The target is acyl-coenzyme A thioesterase THEM4 from Rhodothermales.

Target sequence: MAAPTDPEFLNALGRMADMGAKGLKLPPPVFHEMKAEPLDFQRGDANGLGASMKVRFPVLEQWQNPMGHMQGGAIAMAMDNVIGPLSYLAAPPSATTQMNLTYLAPITPEAEHIEIEARVTMLAGRSVVIDAELTLPDGTIAALARATSVIVRPKK

Starting minibinder: MEEYKIDVKLERKNGRLRVVVEADKPVKIRVLGIAESEDGKKYWLAVEVGTPSYFYFVPLTEEQAKELREALEKEGVEVEGPDGEIELIKAANN

This is the structural model for those sequences.
Amino acid sequence: MAAPTDPEFLNALGRMADMGAKGLKLPPPVFHEMKAEPLDFQRGDANGLGASMKVRFPVLEQWQNPMGHMQGGAIAMAMDNVIGPLSYLAAPPSATTQMNLTYLAPITPEAEHIEIEARVTMLAGRSVVIDAELTLPDGTIAALARATSVIVRPKK
Amino acid sequence: MEEYKIDVKLERKNGRLRVVVEADKPVKIRVLGIAESEDGKKYWLAVEVGTPSYFYFVPLTEEQAKELREALEKEGVEVEGPDGEIELIKAANN
Repeated sequence: MAAPTDPEFLNALGRMADMGAKGLKLPPPVFHEMKAEPLDFQRGDANGLGASMKVRFPVLEQWQNPMGHMQGGAIAMAMDNVIGPLSYLAAPPSATTQMNLTYLAPITPEAEHIEIEARVTMLAGRSVVIDAELTLPDGTIAALARATSVIVRPKK
Repeated sequence: MEEYKIDVKLERKNGRLRVVVEADKPVKIRVLGIAESEDGKKYWLAVEVGTPSYFYFVPLTEEQAKELREALEKEGVEVEGPDGEIELIKAANN
């Protein structure tokens, strides 16, 4: 039934478990508040390049603006809840320094859910670039994000 | 958050370790394997449970980690879900 777990994924899980034992909360409470449903994770190369994660979120009325569209801030929060976990699982620890979002189509309750897929698209020195795409069930791309993070491991 | 009240624990029954998942609704359960700290001194059984899926980490002694690793390779580890059904789960290490 289930495929064997990738040894590199087990290593990432060990880092997550050890971080939790040191008082960090993983996954963060907002992940659950938005009712996120992880759908897929793909390991990239040895450095994390090409790693991806896909997460589904229901479209909740509590996140709507008065026009009945999902608020841009809620979209950003959903994006961050895919980009963040992807970075923890795929790459050395990093701190996000920039996130740019482009809102392309309204998200209304008729969609019922959104899916966000994030991918590590570039590694340059200590910089990690993650691109994310938000799609509706009909295939419409409703938002895009690019996050830049800096790897925070100690200097030599 | 009532729909996400999930607990994952170990118990010993008939001389064997088994995994018990308690939840207030039906959940999917997947045993991911044995996770280790970077220094190799801490061990957890990593289990993915629920909707949305959560990673649960059950702390293990070194002896428990050895026992579960052997069981995952051979006869499997018993996992009892919230409905009382028991599955036998193996994980390939190679």

All structures and effects on binding here are computed predictions, not measurements.

After E36Q/E38D, the binder is predicted to gain affinity over the starting design. On the binder's third strand, Q36 grazes target G14 as the glutamate did and now brushes R15 too. In the following loop, D38 still lies against target R15, a suitable partner for an acid. The pose shifts, but these small contact changes do not clearly explain the gain. This design becomes the template, the best so far and the base for the next step.

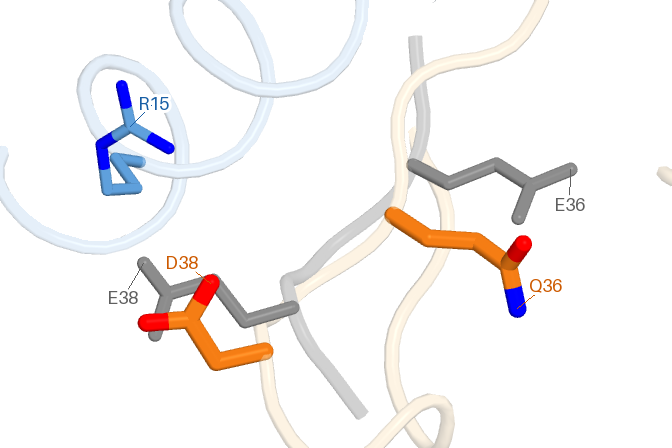
E36Q and E38D beside target R15, with old side chains gray, new ones orange and target residues blue. Each close-up shows one of several predicted models, with close polar atoms joined by dashes; some don't hold up in repeat predictions, and the text doesn't count them.

The G33Q/L72A mutant looks like a large step backward in predicted binding. Binder G33, on the third strand, only grazed target L10, while L72, in the binder's helix, had no lasting target contact. The variant cannot be placed reliably. Glutamine may crowd a spot where glycine fits, or alanine may weaken the fold. Both substitutions are dropped.

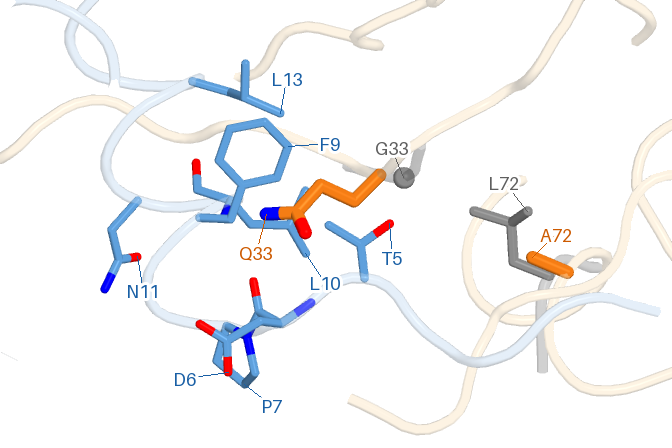
G33Q/L72A overlaid on the earlier pose, with target residues including F9, L10 and L13.

Predicted affinity for F55I/F57V is essentially unaltered. Both positions lie on the binder's fifth strand. I55 keeps target F9 and L13, loses L89 and adds a backbone hydrogen bond with L26. V57 keeps target A17 but trades L13 and M16 for L24. As the pose shifts, binder residues 52 to 54 pick up contacts with target H32 and K25, while binder L32 leaves target L13. Gains and losses seem to cancel, and the template stays.

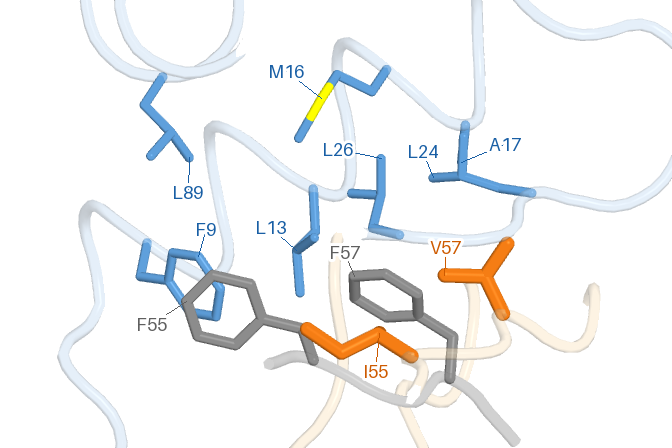
F55I/F57V with target F9, L13, M16, A17, L24, L26 and L89.

With I34M/K42Y/L88F installed, the model predicts a far inferior binder, with no dependable pose. Binder I34 had skimmed target L10, and L88 had made a backbone hydrogen bond with target A2. Loop residue K42 had formed a salt bridge with target D18, which uncharged tyrosine cannot do. That is a plausible cause, though it is not isolated. None of the three is kept.

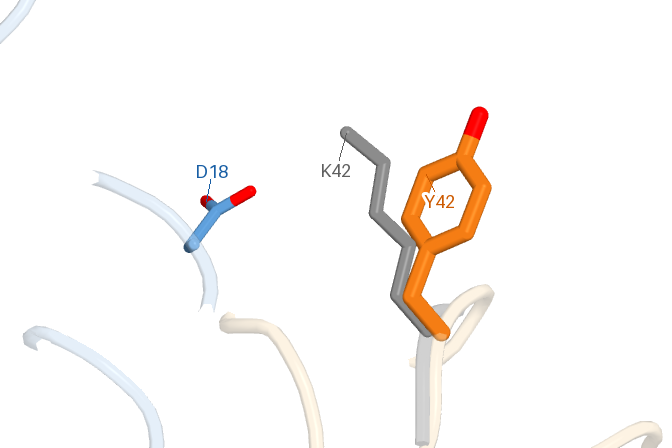
K42Y overlaid on the earlier pose, near target D18.

After E2D/E3D, the binder shows predicted parity with the template. Binder E2 only brushed target K35, E3 had no stable contact, and neither aspartate holds on to the target. Shortening these peripheral acids preserves their charge and apparently matters little. The template is unchanged.

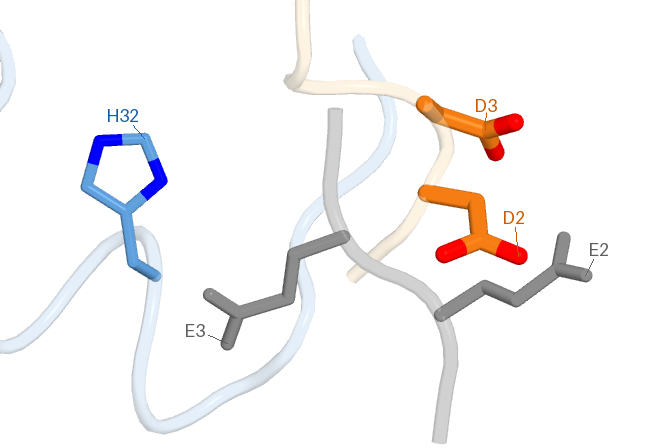
E2D/E3D with target H32.

The L32F/S53W mutant looks like an improvement in the prediction. Binder S53, a loop residue, barely reached target P38. In the shifted pose, W53 packs against target F9, M16, P27, F31, P38, M53 and L89. Binder F32 meets target F9, where the leucine had touched L13 and made a backbone hydrogen bond to T5. Burying a large indole among nonpolar side chains is the likeliest source of the gain, although the substitutions are not tested separately. Both enter the template.

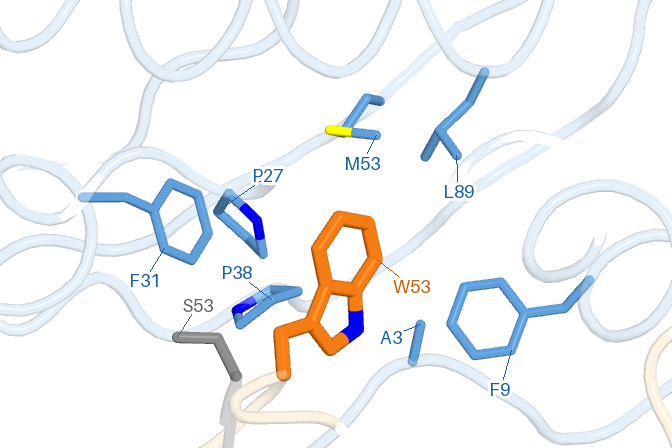
S53W with target residues including F9, P27, F31, P38, M53 and L89, the old binder overlaid on the new pose.

Predicted affinity for R30M/D38P/F55V is severely compromised, and no credible complex emerges. Binder R30 only grazed target A2, but D38 had a salt bridge with target R15, and F55 lay against target F9 and L13. Proline removes the charge and constrains the loop, while valine offers less nonpolar surface. Either could contribute, and all three are discarded.

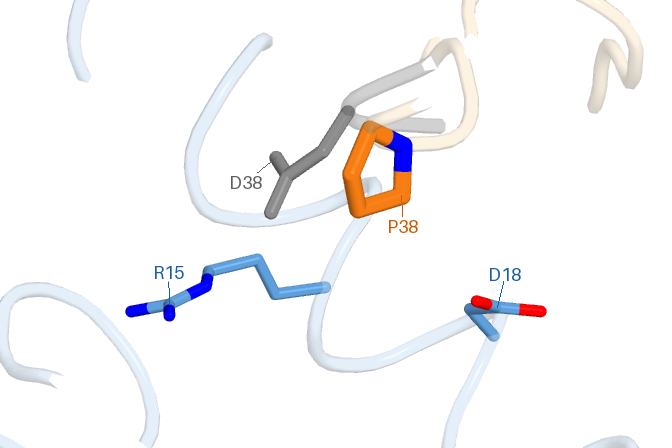
D38P overlaid on the earlier pose, near target R15 and D18.

With E48K/F55Y installed, the binder is expected to be inferior. K48, on the binder's fourth strand, makes a salt bridge with target E37 where the glutamate had no steady partner. However, Y55 leaves target F9 and L13 for P38, and in the shifted pose binder W53 loses target F9, P27 and F31. The added hydroxyl may suit this nonpolar patch poorly, and the new charge pair does not appear to compensate. The template stands.

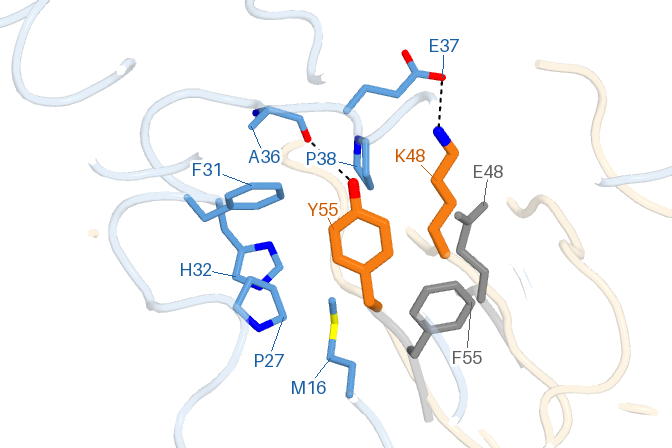
E48K/F55Y with target residues including P27, F31, E37 and P38.

After A35I/Y54W, the binder is predicted to lose much of its affinity, and its placement becomes uncertain. Binder A35, on the third strand, sat against L13 of a target helix, and loop residue Y54 rested on target H32. Both replacements are bulkier and may not fit. Neither is carried forward.

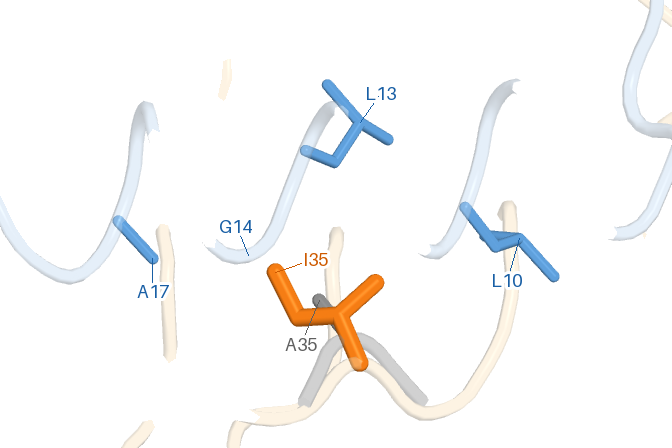
A35I overlaid on the earlier pose, with target L10, L13, G14 and A17.

The A35V/E48Q mutant looks like a major setback in modelled binding. Binder V35 adds target L10 and G14 to the alanine's contact with L13, while Q48, previously clear of the target, just reaches M1. But the pose moves, binder D38 loses its salt bridge with target R15, and binder W53 loses target F9 and P27. Together with the previous step, this suggests that a branched side chain at 35 pushes the binder out of place. The template is retained.

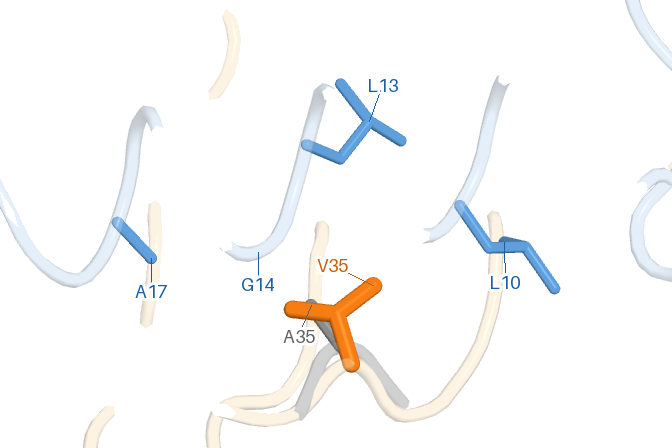
A35V with target L10, L13, G14 and A17, the old binder overlaid on the new pose.

Predicted affinity for Q36F/Y54R/N94Y is greatly improved. Binder Q36 only skimmed the target helix, whereas F36 packs on target L10 and N11 and makes a backbone hydrogen bond to N11. R54 rests on target H32 as the tyrosine did. At the binder's C terminus, where asparagine had no lasting contact, Y94 lies against target F9, L39 and F41 and hydrogen bonds to the F41 backbone. Binder D38 moves from target R15 to a hydrogen bond with N11, and binder T51 gains one with target H32. The new aromatic rings probably help by covering nonpolar surface, but their shares cannot be separated. All three substitutions join the template.

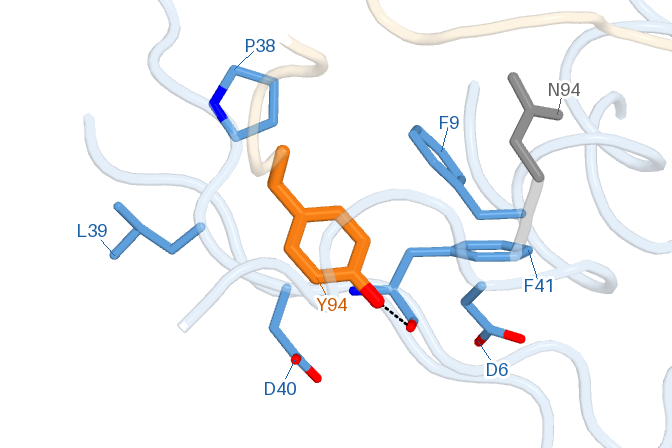
N94Y with target residues including F9, L39 and F41, the old binder overlaid on the new pose.

With W44I/A91M installed, the computed result is a much poorer binder. W44, on the binder's fourth strand, covered target G14, A17 and D18, while isoleucine reaches only A17. Binder M91 packs on target T5, which the alanine only brushed. The pose shifts and binder F36 loses target L10 and N11. Binder S37 gains a hydrogen bond to target D18, but binder D39 also comes close to that acid, pairing like charges. The broad indole may be needed to seat the binder on the helix, and the template keeps it.

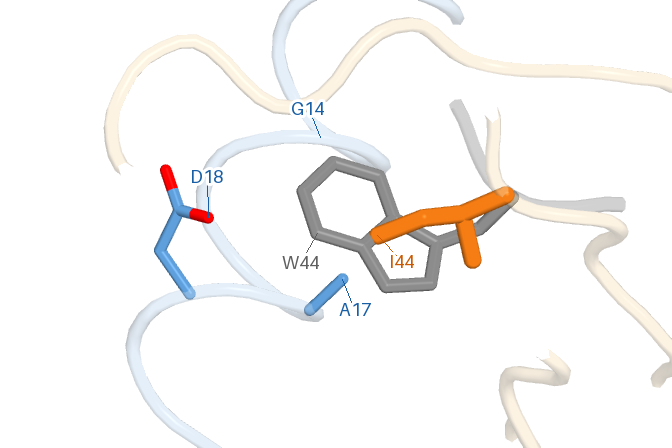
W44I with target G14, A17 and D18.

After W44F/R54Y, the model predicts a steep loss in affinity and finds no reliable pose. The pair shrinks the binder's ring over target G14, A17 and D18 and restores tyrosine where R54 met target H32. Since Y54 was compatible with earlier templates, suspicion falls on losing the tryptophan, though arginine may also matter now. Both substitutions are rejected.

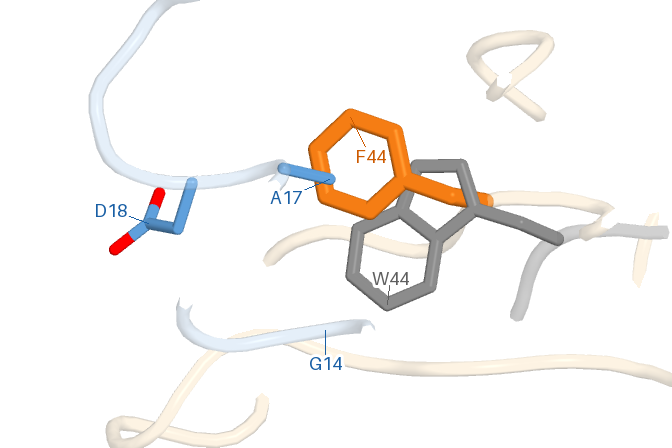
W44F with target G14, A17 and D18.

The F32L/A35D/F57Y mutant looks far worse in the prediction, with no trustworthy placement. All three binder positions had packed on target L13, with F32 also touching F9, and F57 touching M16 and A17. A smaller side chain, a charge and a hydroxyl arrive together on this nonpolar face, where burying aspartate is probably especially costly. The template stays.

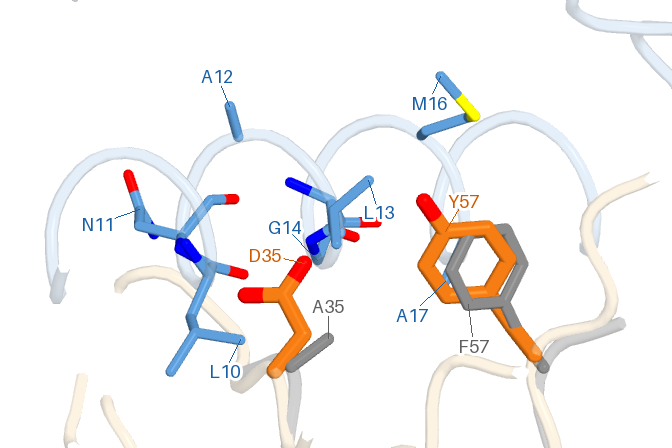
A35D and F57Y overlaid on the earlier pose, with target residues including L13, M16 and A17.

Predicted affinity for R54D/F57Y is heavily compromised. Binder D54 still rests on target H32, Y57 keeps target L13, M16 and A17, and binder D38 regains target R15. The contacts do not explain the drop. The charge reversal or a buried hydroxyl might, and neither substitution is kept.

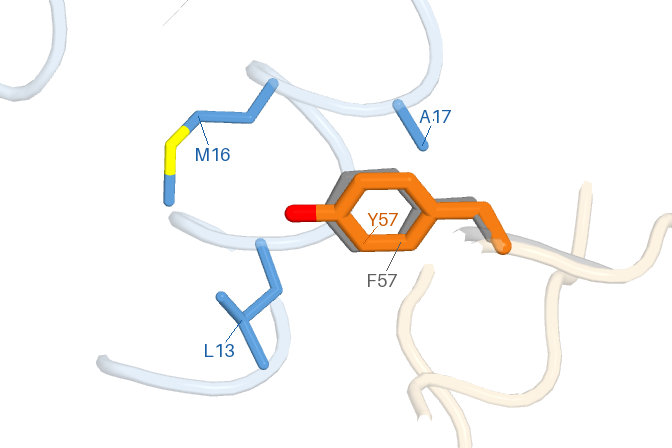
F57Y with target L13, M16 and A17.

With I34Q/D38K installed, the binder is predicted to be far inferior. Binder Q34 grazes target L10 as the isoleucine did, but K38 loses the aspartate's hydrogen bond to target N11 and finds no steady partner. Binder F36 also comes away from target L10 and N11, while binder M1 gains target P29 and F55 gains target F9. Repulsion between the lysine and target R15 may loosen this end of the interface. The pair is dropped.

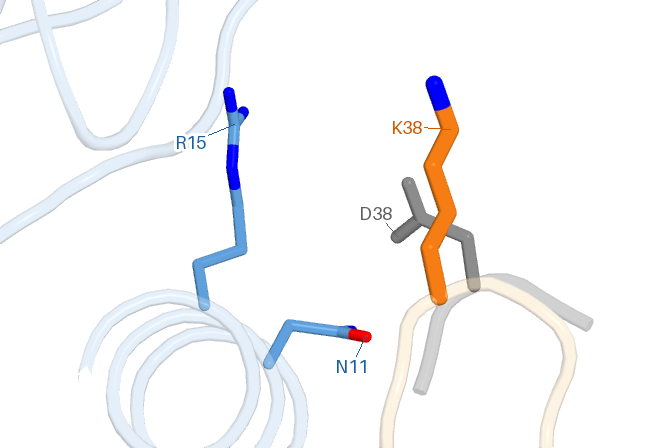
D38K with target N11 and R15.

The best design overall is the Q36F/Y54R/N94Y template, which differs from the start by L32F/E36F/E38D/S53W/Y54R/N94Y. It is predicted to bind far better than the starting design, with a confidently modelled interface.

Final sequence: MEEYKIDVKLERKNGRLRVVVEADKPVKIRVFGIAFSDDGKKYWLAVEVGTPWRFYFVPLTEEQAKELREALEKEGVEVEGPDGEIELIKAANY

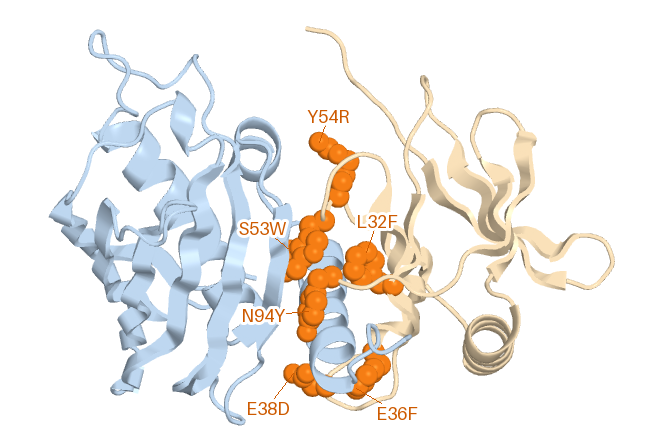
The final complex, with the target pale blue, the binder pale orange and side chains that differ from the start as orange spheres.

For this target, the predictions favor broad nonpolar coverage of the helix running from F9 to D18. Binder F32, F36, F55 and F57 supply it, with a small A35 against target L13 and a full-sized W44 over target G14 and A17. Smaller hydrophobes at 55 and 57 together give no predicted advantage. Further large aromatics extend the interface: binder W53 among target F9, P27, F31, P38, M53 and L89, and binder Y94 against target L39 and F41. Around these, the favored design places D38 by target N11 and R15, K42 against target D18, and T51 and R54 at target H32.

The predictions disfavor variants that enlarge binder G33 or A35, shrink W44, add a hydroxyl at 55 or 57, remove the charge at 38 or 42, or put an acid at 54. Each of those changes came with other substitutions, so these cautions are inferences rather than isolated effects.